# Substitutions at the interface of an antibody Fv with glutaredoxin

The target is glutaredoxin from Pasteurellaceae.

Target sequence: MLVEIYGCLSCLYCVRAKQLAEKMAIELADFEFKFIDMIAEGISKQDLAVRVGKAVDTVPQIFLDDQAVGGCTEFQQLVKQKFDIEL

Starting Fv, numbered sequentially along each chain: VH: QVQLVQSGAEVKKPGASVKVSCKASGYTFTDFAIHWVRQAPGQGLEWMGYIDPQDGFPKYNEKFKGKATMTSDTSASTAYMELSSLRSDDTAVYYCARIVVFFDPNDDYWGQGTTVTVSS VL: DIVMTQSPSTLSASVGDRVTITCKASQSVGYVLAWYQQKPGKAPKLLISDANSLQSGVPSRFSGSGSGTEFTLTISSLQPDDFATYFCQQNYELRFTFGQGTKLEIK

Predicted starting complex, target first:
Amino acid sequence: MLVEIYGCLSCLYCVRAKQLAEKMAIELADFEFKFIDMIAEGISKQDLAVRVGKAVDTVPQIFLDDQAVGGCTEFQQLVKQKFDIEL
Amino acid sequence: QVQLVQSGAEVKKPGASVKVSCKASGYTFTDFAIHWVRQAPGQGLEWMGYIDPQDGFPKYNEKFKGKATMTSDTSASTAYMELSSLRSDDTAVYYCARIVVFFDPNDDYWGQGTTVTVSS
Amino acid sequence: DIVMTQSPSTLSASVGDRVTITCKASQSVGYVLAWYQQKPGKAPKLLISDANSLQSGVPSRFSGSGSGTEFTLTISSLQPDDFATYFCQQNYELRFTFGQGTKLEIK
């Protein structure tokens, strides 16, 4: 299972999402995550919009096994529902 | 309207402590970090750290770790910064702020500042 | 830490002048740079975010440019209200850092 978090290093919601993914990596077997620094990688809102299938106005943008989850709030809800894990 | 209102000026002696408050209004308190920035007399701005009000976890500028303690009270929509073991070089204006980052369409909001004077 | 170095430290100018303030970062911050204005006894005011995005209510005579490690703030025609101290700030990394400031004084 792979979580990908697209965002920036200083964004509060990106930090929250990364912390949750780190906790999942401790608690779940066969779990990995990547944090993708959009500034360092030169990734634009438009690049993400293609993958998401709609306009992207905020960060983070999170994918679980290539499926768009949405932002930090949606990720927290999904992880709570599926795995009973929360910060 | 978003507003950050800080507690009043403090005059302290060396070795004392001070706790500065920052009351937030006009937005969902847990959605944004509260940053603390200091400005010594005639000096520039220095970032001290922030509190994340959702989980109560602070992040500190290493320079202020052990000097500053940042907390929040979600029920009062208030952030706090306590300075311990005060010295004369802790004399400064201390600001709380909600600071814009990359991809953030919002504006900055700053408290009015709290002057802490440490004198023997 | 990402060190932000401003120049000049003090700038004397007259109303109507075009002024430019430079900010250099010790490493790339991409476009993630802000410019602040501060008047004595007041909190800093955000003028420009993301290198060149003017904040609401900021006069169009203010502009920002640059990316990576070198940035400029330009005031195209200086007004009396513009005499203040200006700071650049990176918020690319969580440990935000400010330039040392540029004091803009009336000549």
């Amino acid at each position: 299972m792979l979580v990908e978090i697209y965002g920036c290093l200083s964004c509060l919601y990106c930090v929250r999402a990364k912390q949750l993914a780190e906790k999942m990596a401790i608690e779940l077997a066969d779990f990995e995550f990547k944090f993708i620094d959009m500034i360092a990688e030169g990734i634009s809102k438009q690049d993400l919009a293609v993958r998401v299938g709609k306009a992207v106005d905020t960060v983070p943008q999170i994918f679980l096994d290539d499926q768009a989850v949405g932002g930090c709030t949606e990720f927290q809800q999904l992880v709570k529902q599926k795995f009973d894990i929360e910060l | 309207q978003v507003q950050l209102v800080q507690s009043g000026a403090e005059v302290k002696k060396p070795g004392a402590s001070v706790k500065v408050s920052c009351k937030a209004s006009g937005y969902t308190f847990t959605d944004f970090a509260i940053h603390w920035v200091r400005q010594a007399p005639g000096q520039g701005l220095e970032w001290m750290g922030y509190i994340d009000p959702q989980d109560g976890f602070p992040k500190y500028n290493e320079k202020f770790k052990g000097k500053a303690t940042m907390t929040s009270d979600t029920s009062a929509s208030t952030a706090y910064m306590e300075l311990s073991s005060l010295r004369s070089d802790d004399t400064a204006v201390y600001y709380c702020a909600r600071i814009v980052v990359f991809f953030d369409p919002n504006d900055d909001y700053w408290g009015q500042g709290t002057t802490v004077t440490v004198s023997s | 830490d990402i060190v932000m170095t401003q120049s000049p430290s003090t700038l004397s100018a007259s109303v109507g002048d075009r002024v430019t303030i430079t900010c250099k970062a010790s490493q790339s911050v991409g476009y993630v740079l802000a410019w602040y204005q501060q008047k004595p006894g007041k909190a800093p005011k955000l003028l420009i975010s993301d290198a060149n995005s003017l904040q609401s209510g900021v006069p169009s005579r203010f502009s920002g440019s640059g990316s990576g490690t070198e940035f400029t703030l330009t005031i195209s025609s200086l007004q009396p209200d513009d005499f203040a101290t200006y700071f650049c700030q990176q918020n690319y990394e969580l440990r935000f850092t400010f330039g040392q400031g540029t004091k803009l004084e009336i000549k």

All structures and binding outcomes here are predictions, with no experimental measurement behind them.

## CDR-H3 and the target cysteines

The first variant, heavy p.Val101Thr + heavy p.Phe102Pro, greatly improves predicted binding over the starting Fv. Heavy Val101 lies against target Ser10 and Cys11, whereas the threonine keeps only Ser10. The proline preserves the phenylalanine's contacts with target Cys8 and Ile39, and neighboring heavy Phe103 now reaches these residues too. Heavy Tyr50 loosens from target Leu12, and light Phe96 from target Ser10.

Proline may stiffen the loop and make room for heavy Phe103, while threonine's hydroxyl may suit the nearby serine, but their contributions cannot be separated. This variant becomes the parent sequence.

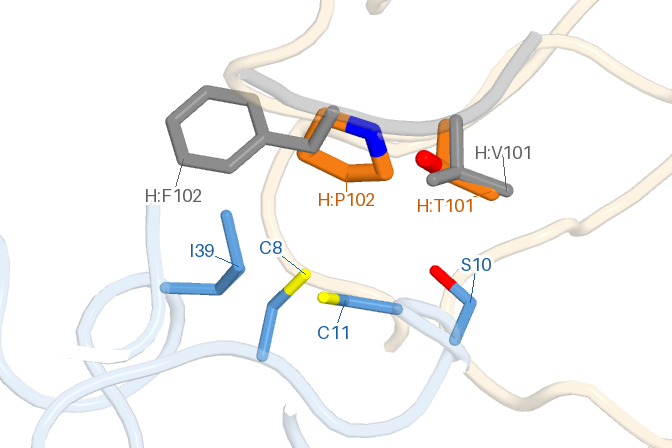
Heavy p.Val101Thr + heavy p.Phe102Pro beside target Cys8, Ser10, Cys11 and Ile39, with old side chains gray, new ones orange and target residues blue. Only one of the repeated predictions is pictured each time, with dashes for its possible hydrogen bonds; a bond that most other predictions lack is treated as absent in the text.

## CDR-L3 and the helix bearing target Arg16

With heavy p.Asp31Ile + light p.Tyr92Glu, predicted binding is sharply reduced. In the parent sequence, light Tyr92 covers target Leu9, Asp37 and Ile39, hydrogen bonds to that aspartate, and pairs its backbone with that of target Ser10. Glutamate only grazes Ser10, and its charge is probably unwelcome near Asp37. Heavy Ile31 has a backbone hydrogen bond to target Tyr13 but lacks the aspartate's packing. The binding pose shifts, and light Val32 loses target Ile39. Neither substitution is kept.

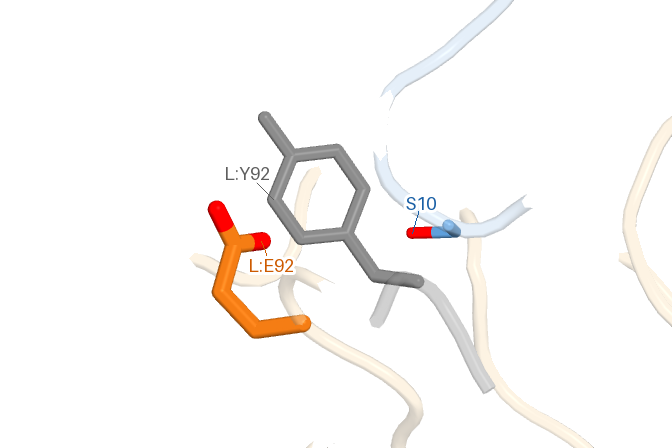
Light p.Tyr92Glu near target Ser10, with the old binder superimposed on the new pose.

Heavy p.Asp52Glu + light p.Gly30Pro comes out far behind in the prediction. Heavy Asp52 rests against target Leu12 and forms a salt bridge with target Arg16; glutamate retains only the bridge. The hydrogen bonds from heavy Thr30 to target Arg16 and from heavy Asp31 to target Tyr13 also disappear, suggesting that the longer acid displaces the helix from CDR-H1. Light position 30 stays at the margin of the interface, although proline could alter its loop. The parent sequence stands.

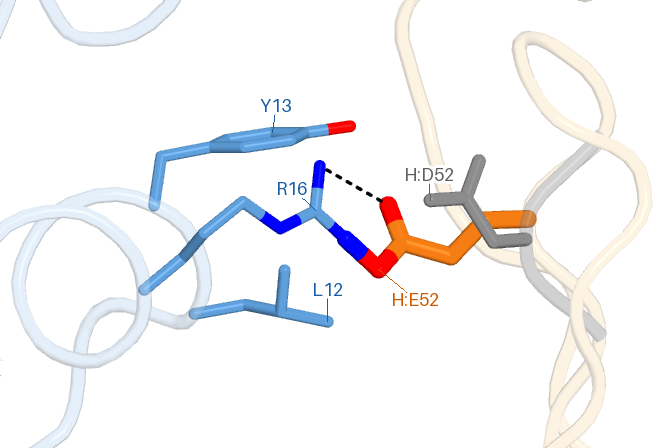
Heavy p.Asp52Glu with target Leu12, Tyr13 and Arg16, the old binder overlaid on the new pose.

Heavy p.Asp52Leu + light p.Phe96Tyr is strongly disfavored by the calculation and is dropped. Leucine touches target Arg16 but cannot pair with its charge, and heavy Thr30 and Asp31 again lose their hydrogen bonds to the helix. Light Tyr96 sits more firmly against target Ser10 than phenylalanine does. The lost polar interactions probably outweigh that added packing.

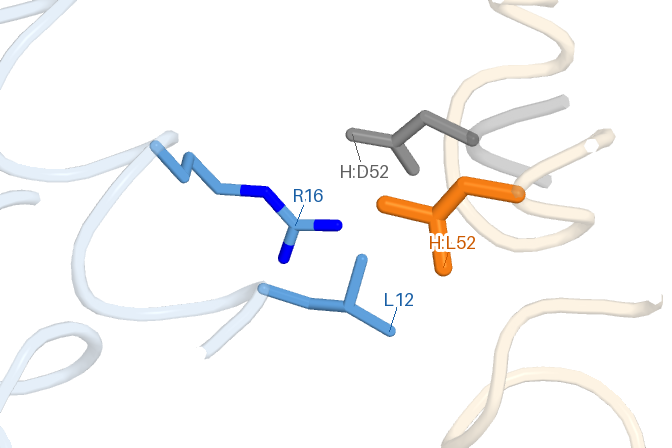
Heavy p.Asp52Leu beside target Leu12 and Arg16.

For heavy p.Phe32Val + light p.Tyr92Met, the predicted effect is strongly negative. Heavy position 32 only brushes target Leu12 with either side chain. Light Met92 stays near target Leu9, Ser10, Asp37 and Ile39, but without the tyrosine's close fit or hydrogen bonds. A flexible hydrophobic chain appears to be a poor replacement for the flat ring, and the pair is discarded.

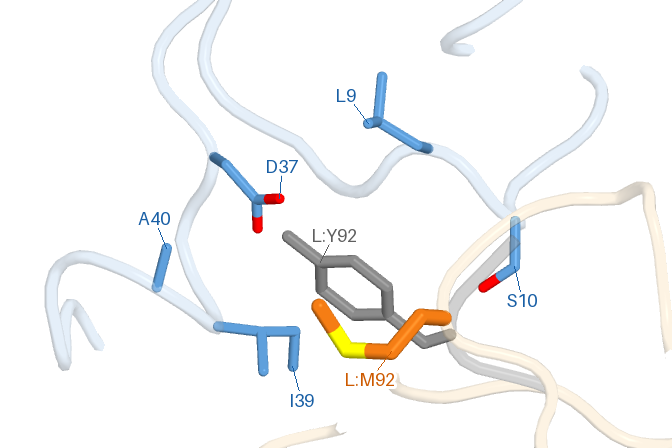
Light p.Tyr92Met among target Leu9, Ser10, Asp37, Ile39 and Ala40.

Light p.Val32Ile + light p.Glu93Phe is predicted to be harmful. Each position keeps its partner, target Ile39 and Leu9 respectively. However, light Tyr92 loses its backbone hydrogen bond with target Ser10 and light Leu94 leaves target Val15, while light Phe96 gains contact with the serine. The added bulk may change how CDR-L3 sits. The parent sequence is retained.

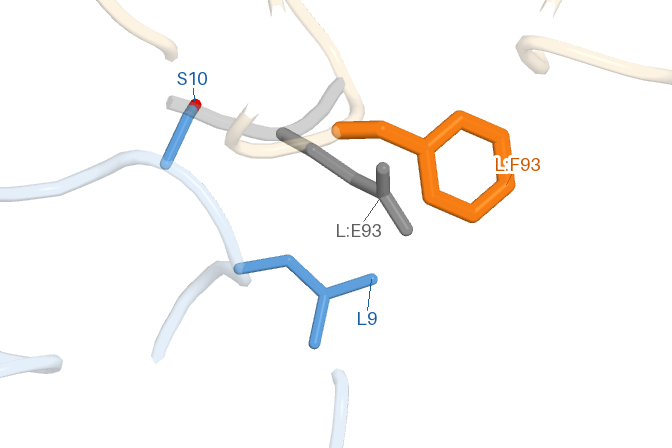
Light p.Glu93Phe next to target Leu9 and Ser10.

## The outer part of CDR-H2

Heavy p.Phe32His + heavy p.Asp55Thr comes out ahead in the prediction. Heavy Asp55 has no consistent partner, whereas threonine meets target Leu87, the C-terminal residue. Nearby, heavy Gln54 gains a hydrogen bond to target Gln76, and heavy Phe57 settles against target Gln19. The histidine, like the phenylalanine, only skims target Leu12. Light Phe96 gains contact with target Ser10, while light Tyr92 loses its backbone bond there and heavy Asp31 its packing against target Tyr13.

A neutral side chain may let CDR-H2 approach the leucine more easily than an acid does, although a contribution from the histidine cannot be excluded. Both substitutions enter the parent sequence.

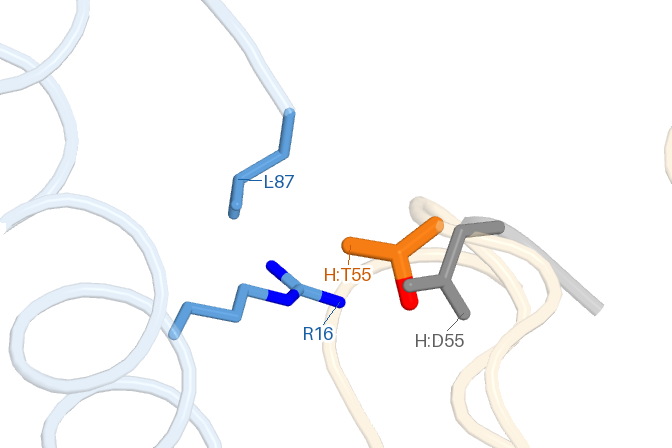
Heavy p.Asp55Thr with target Arg16 and Leu87.

Heavy p.Gln54Phe + light p.Gly30Arg leaves predicted binding essentially unchanged. Phenylalanine stays against target Arg16 but gives up the glutamine's hydrogen bonds to that residue and target Gln76. Light Arg30 reaches target Ile39 and Ala40, where glycine makes almost no contact. The gain may offset the loss, or both may matter little. The variant is not carried forward.

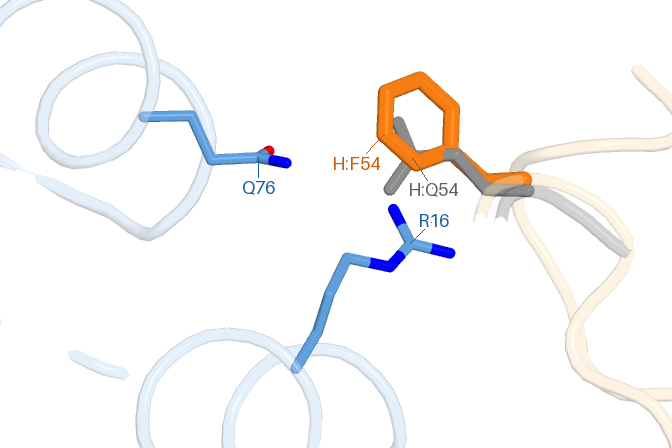
Heavy p.Gln54Phe beside target Arg16 and Gln76.

In the combination heavy p.Gln54Phe + light p.Val32Tyr, the predicted effect is negative. Heavy position 54 loses the same hydrogen bonds as before. Light Tyr32 still meets target Ile39, but light Tyr31 loses that residue, light Tyr92 loses target Leu9, and light Asn91 no longer bonds to target Ser10. Comparison with the preceding variant suggests crowding by the larger ring at light position 32, though light Arg30 is also absent here. The parent sequence stays.

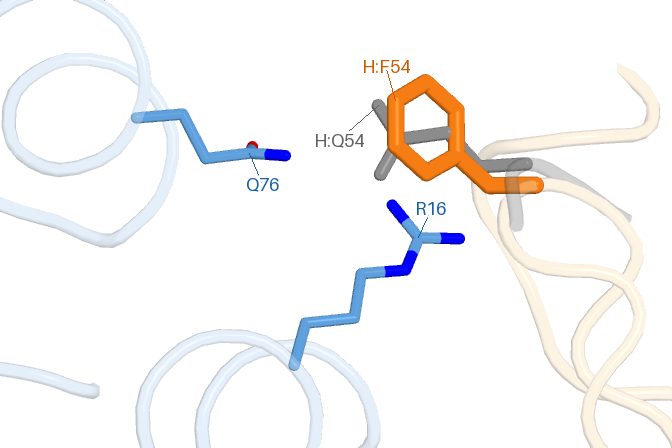
Heavy p.Gln54Phe in this variant, with target Arg16 and Gln76.

## The surfaces around target Leu12, Tyr13 and Ile39

Heavy p.Asp31Ser + light p.Val32Ile reduces predicted binding and is not adopted. The shorter serine loses the aspartate's hydrogen bond to target Tyr13 and makes only glancing contact with it and target Leu12. Light Ile32 touches target Ile39, as valine does. The missing bond is a plausible cause, but this isoleucine also appears in an earlier disfavored variant.

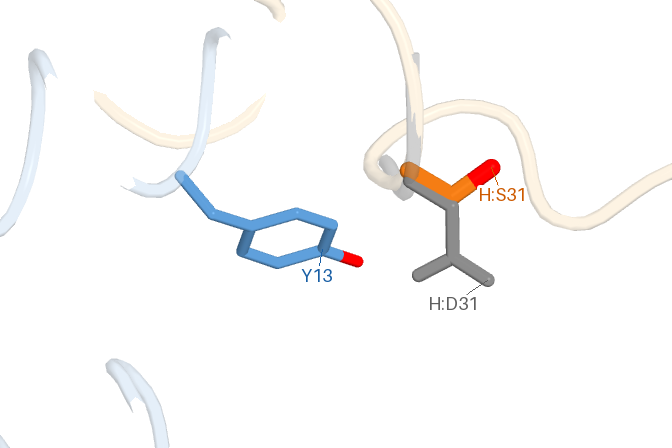
Heavy p.Asp31Ser near target Tyr13.

Heavy p.Tyr50Phe + light p.Val29Phe falls far behind the parent sequence in the prediction. Both positions are peripheral: heavy Tyr50 grazes target Leu12 and Val15, and light Val29 grazes target Ile39. After substitution, only the faint Leu12 contact remains. Heavy Phe57 loses target Gln19 and light Phe96 loses target Ser10, while heavy Phe103 gains a backbone hydrogen bond to target Lys45. These modest changes do not explain so large an effect, which might arise from packing within the Fv. The pair is set aside.

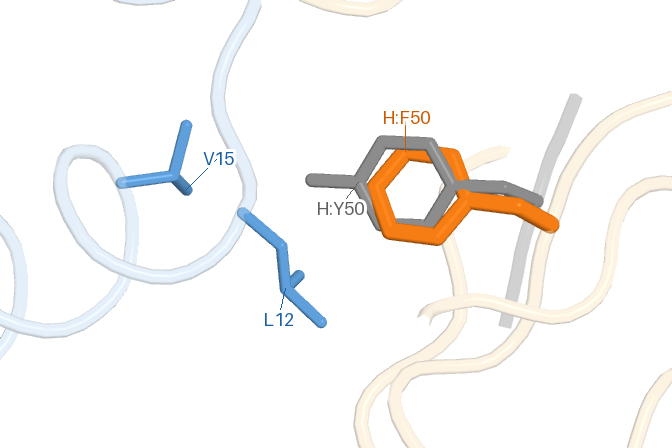
Heavy p.Tyr50Phe with target Leu12 and Val15.

Light p.Val32Tyr + light p.Glu93Gln is disfavored by the calculation. Glutamine gives up the glutamate's contact with target Leu9. Light Tyr32 keeps target Ile39, but once more light Tyr31 loses that residue and light Asn91 loses its backbone bond to target Ser10. The repeated pattern supports the inference that tyrosine crowds its neighbors here. Neither substitution is retained.

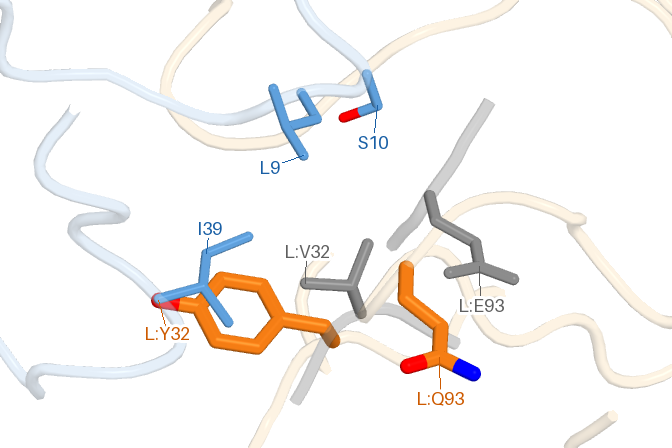
Light p.Val32Tyr + light p.Glu93Gln beside target Leu9, Ser10 and Ile39.

With heavy p.Asp31Lys + light p.Tyr31Ile, predicted binding is reduced, so the parent sequence remains. Heavy Lys31 holds target Tyr13 through a backbone hydrogen bond in place of the aspartate's bond. Light Ile31 does not reach target Ile39 as the tyrosine does, and heavy Pro102 loses that residue too. CDR-H2 also loses target Gln19 and Gln76. Either substitution could be responsible.

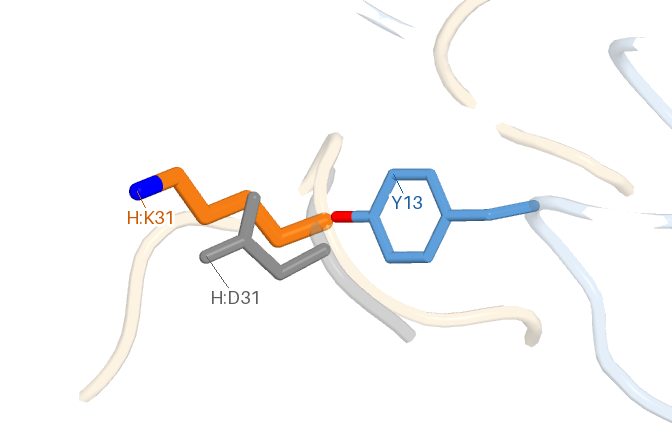
Heavy p.Asp31Lys next to target Tyr13.

Heavy p.His32Tyr + heavy p.Gln54Glu is predicted to be harmless, with no clear gain. Heavy position 32 remains at the fringe of target Leu12. Glutamate stays against target Arg16 and forms a salt bridge with it, replacing the glutamine's hydrogen bonds to target Arg16 and Gln76. The exchange appears roughly even, and the parent sequence is kept.

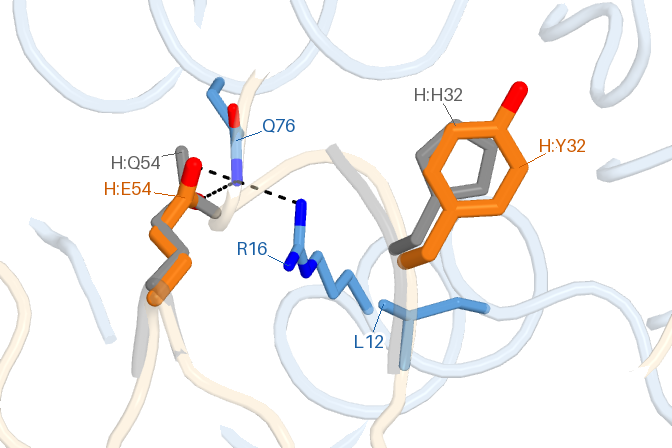
Heavy p.His32Tyr + heavy p.Gln54Glu with target Leu12, Arg16 and Gln76.

## CDR-L3 and heavy position 52

Light p.Val32Arg + light p.Tyr92Phe has a negative predicted effect. Phenylalanine lies against target Asp37, Ile39 and Ala40, but it leaves target Leu9 and has no hydroxyl to bond with the aspartate. Arginine keeps contact with target Ile39, though it brings a charge to a hydrophobic partner. Light Leu94 gains interactions with target Leu9 and Leu12, while heavy Thr101 and light Phe96 lose target Ser10. The hydroxyl probably matters, but its role is not isolated. The variant is dropped.

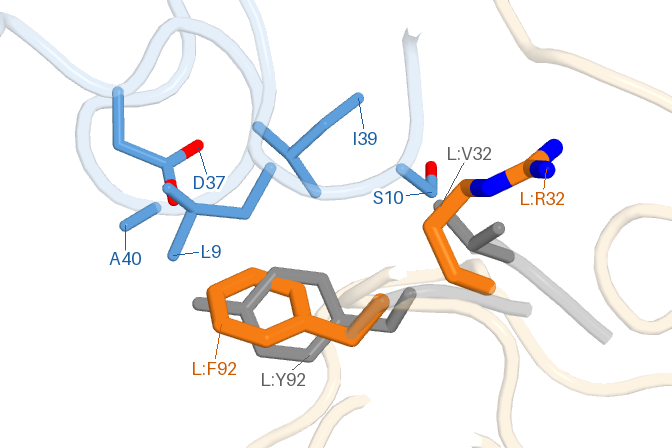
Light p.Val32Arg + light p.Tyr92Phe among target Leu9, Ser10, Asp37, Ile39 and Ala40.

Heavy p.Asp52Glu + light p.Glu93Asp is predicted to be very harmful, although both substitutions conserve charge. Heavy Glu52 keeps target Leu12 and the salt bridge to target Arg16, but no longer fits closely against the arginine, and CDR-H2 loses target Gln19 and Gln76. The shorter light Asp93 only brushes target Leu9 and Ser10, where glutamate rests on the leucine. Side-chain length thus seems to matter at one or both sites. The parent sequence is unaltered.

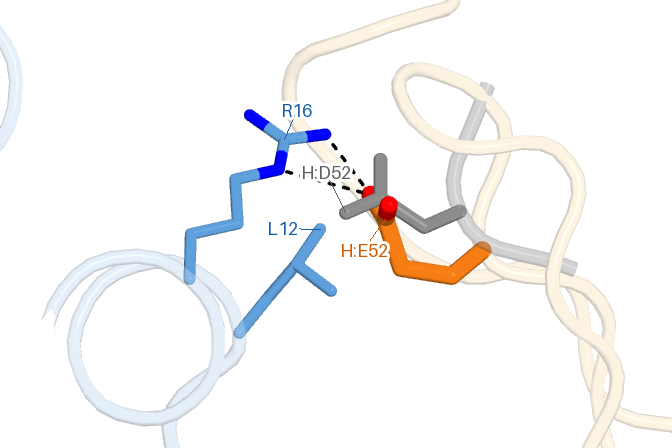
Heavy p.Asp52Glu beside target Leu12 and Arg16.

Light p.Asn91Ser + light p.Tyr92Leu comes out behind in the prediction and is not kept. Serine preserves the hydrogen bond to target Ser10, as expected for a backbone interaction. Leucine retains target Ile39 but loses target Leu9 and Asp37, and light Glu93 also parts from Leu9. The smaller, nonpolar residue at light position 92 is the likelier cause.

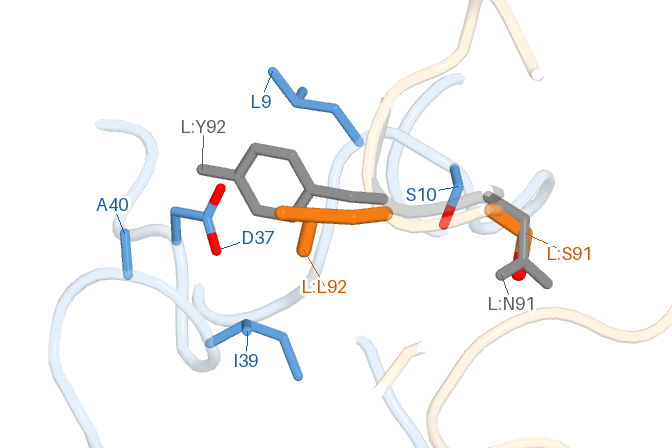
Light p.Asn91Ser + light p.Tyr92Leu with target Leu9, Ser10, Asp37, Ile39 and Ala40.

## The whole interface

The best design overall carries heavy p.Phe32His + heavy p.Asp55Thr + heavy p.Val101Thr + heavy p.Phe102Pro, with the original light chain. Its predicted binding is greatly improved over the start, and its interface is modelled with confidence.

Final sequence: VH: QVQLVQSGAEVKKPGASVKVSCKASGYTFTDHAIHWVRQAPGQGLEWMGYIDPQTGFPKYNEKFKGKATMTSDTSASTAYMELSSLRSDDTAVYYCARIVTPFDPNDDYWGQGTTVTVSS VL: DIVMTQSPSTLSASVGDRVTITCKASQSVGYVLAWYQQKPGKAPKLLISDANSLQSGVPSRFSGSGSGTEFTLTISSLQPDDFATYFCQQNYELRFTFGQGTKLEIK

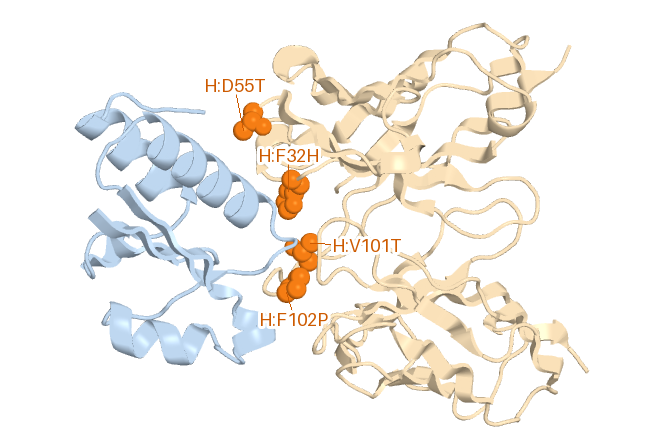
The final complex, with the target pale blue, the binder pale orange and side chains that differ from the start as orange spheres.

Around target Cys8, Ser10 and Ile39, the predictions favor the compact heavy Thr101 and Pro102 pair, followed by aromatic heavy Phe103, which also reaches target Met38, Lys45 and Val59. They favor tyrosine at light position 92, combining a broad ring with a hydrogen bond to target Asp37, supported by light Tyr31, a small hydrophobic light Val32 and light Glu93.

Along the target helix, the calculation prefers short acids: heavy Asp52 for target Arg16 and heavy Asp31 for target Tyr13. Neutral heavy Thr55, favored together with heavy His32, extends the interface to target Leu87. Heavy position 54 appears more permissive, accepting phenylalanine or glutamate in some combinations.

The predictions argue against enlarging light Val32, replacing light Tyr92, light Glu93 or either of those heavy-chain aspartates, and assuming that conserved charge or a peripheral location makes a substitution safe. Because every variant changes a pair of residues, these preferences are firmest where they recur with different partners.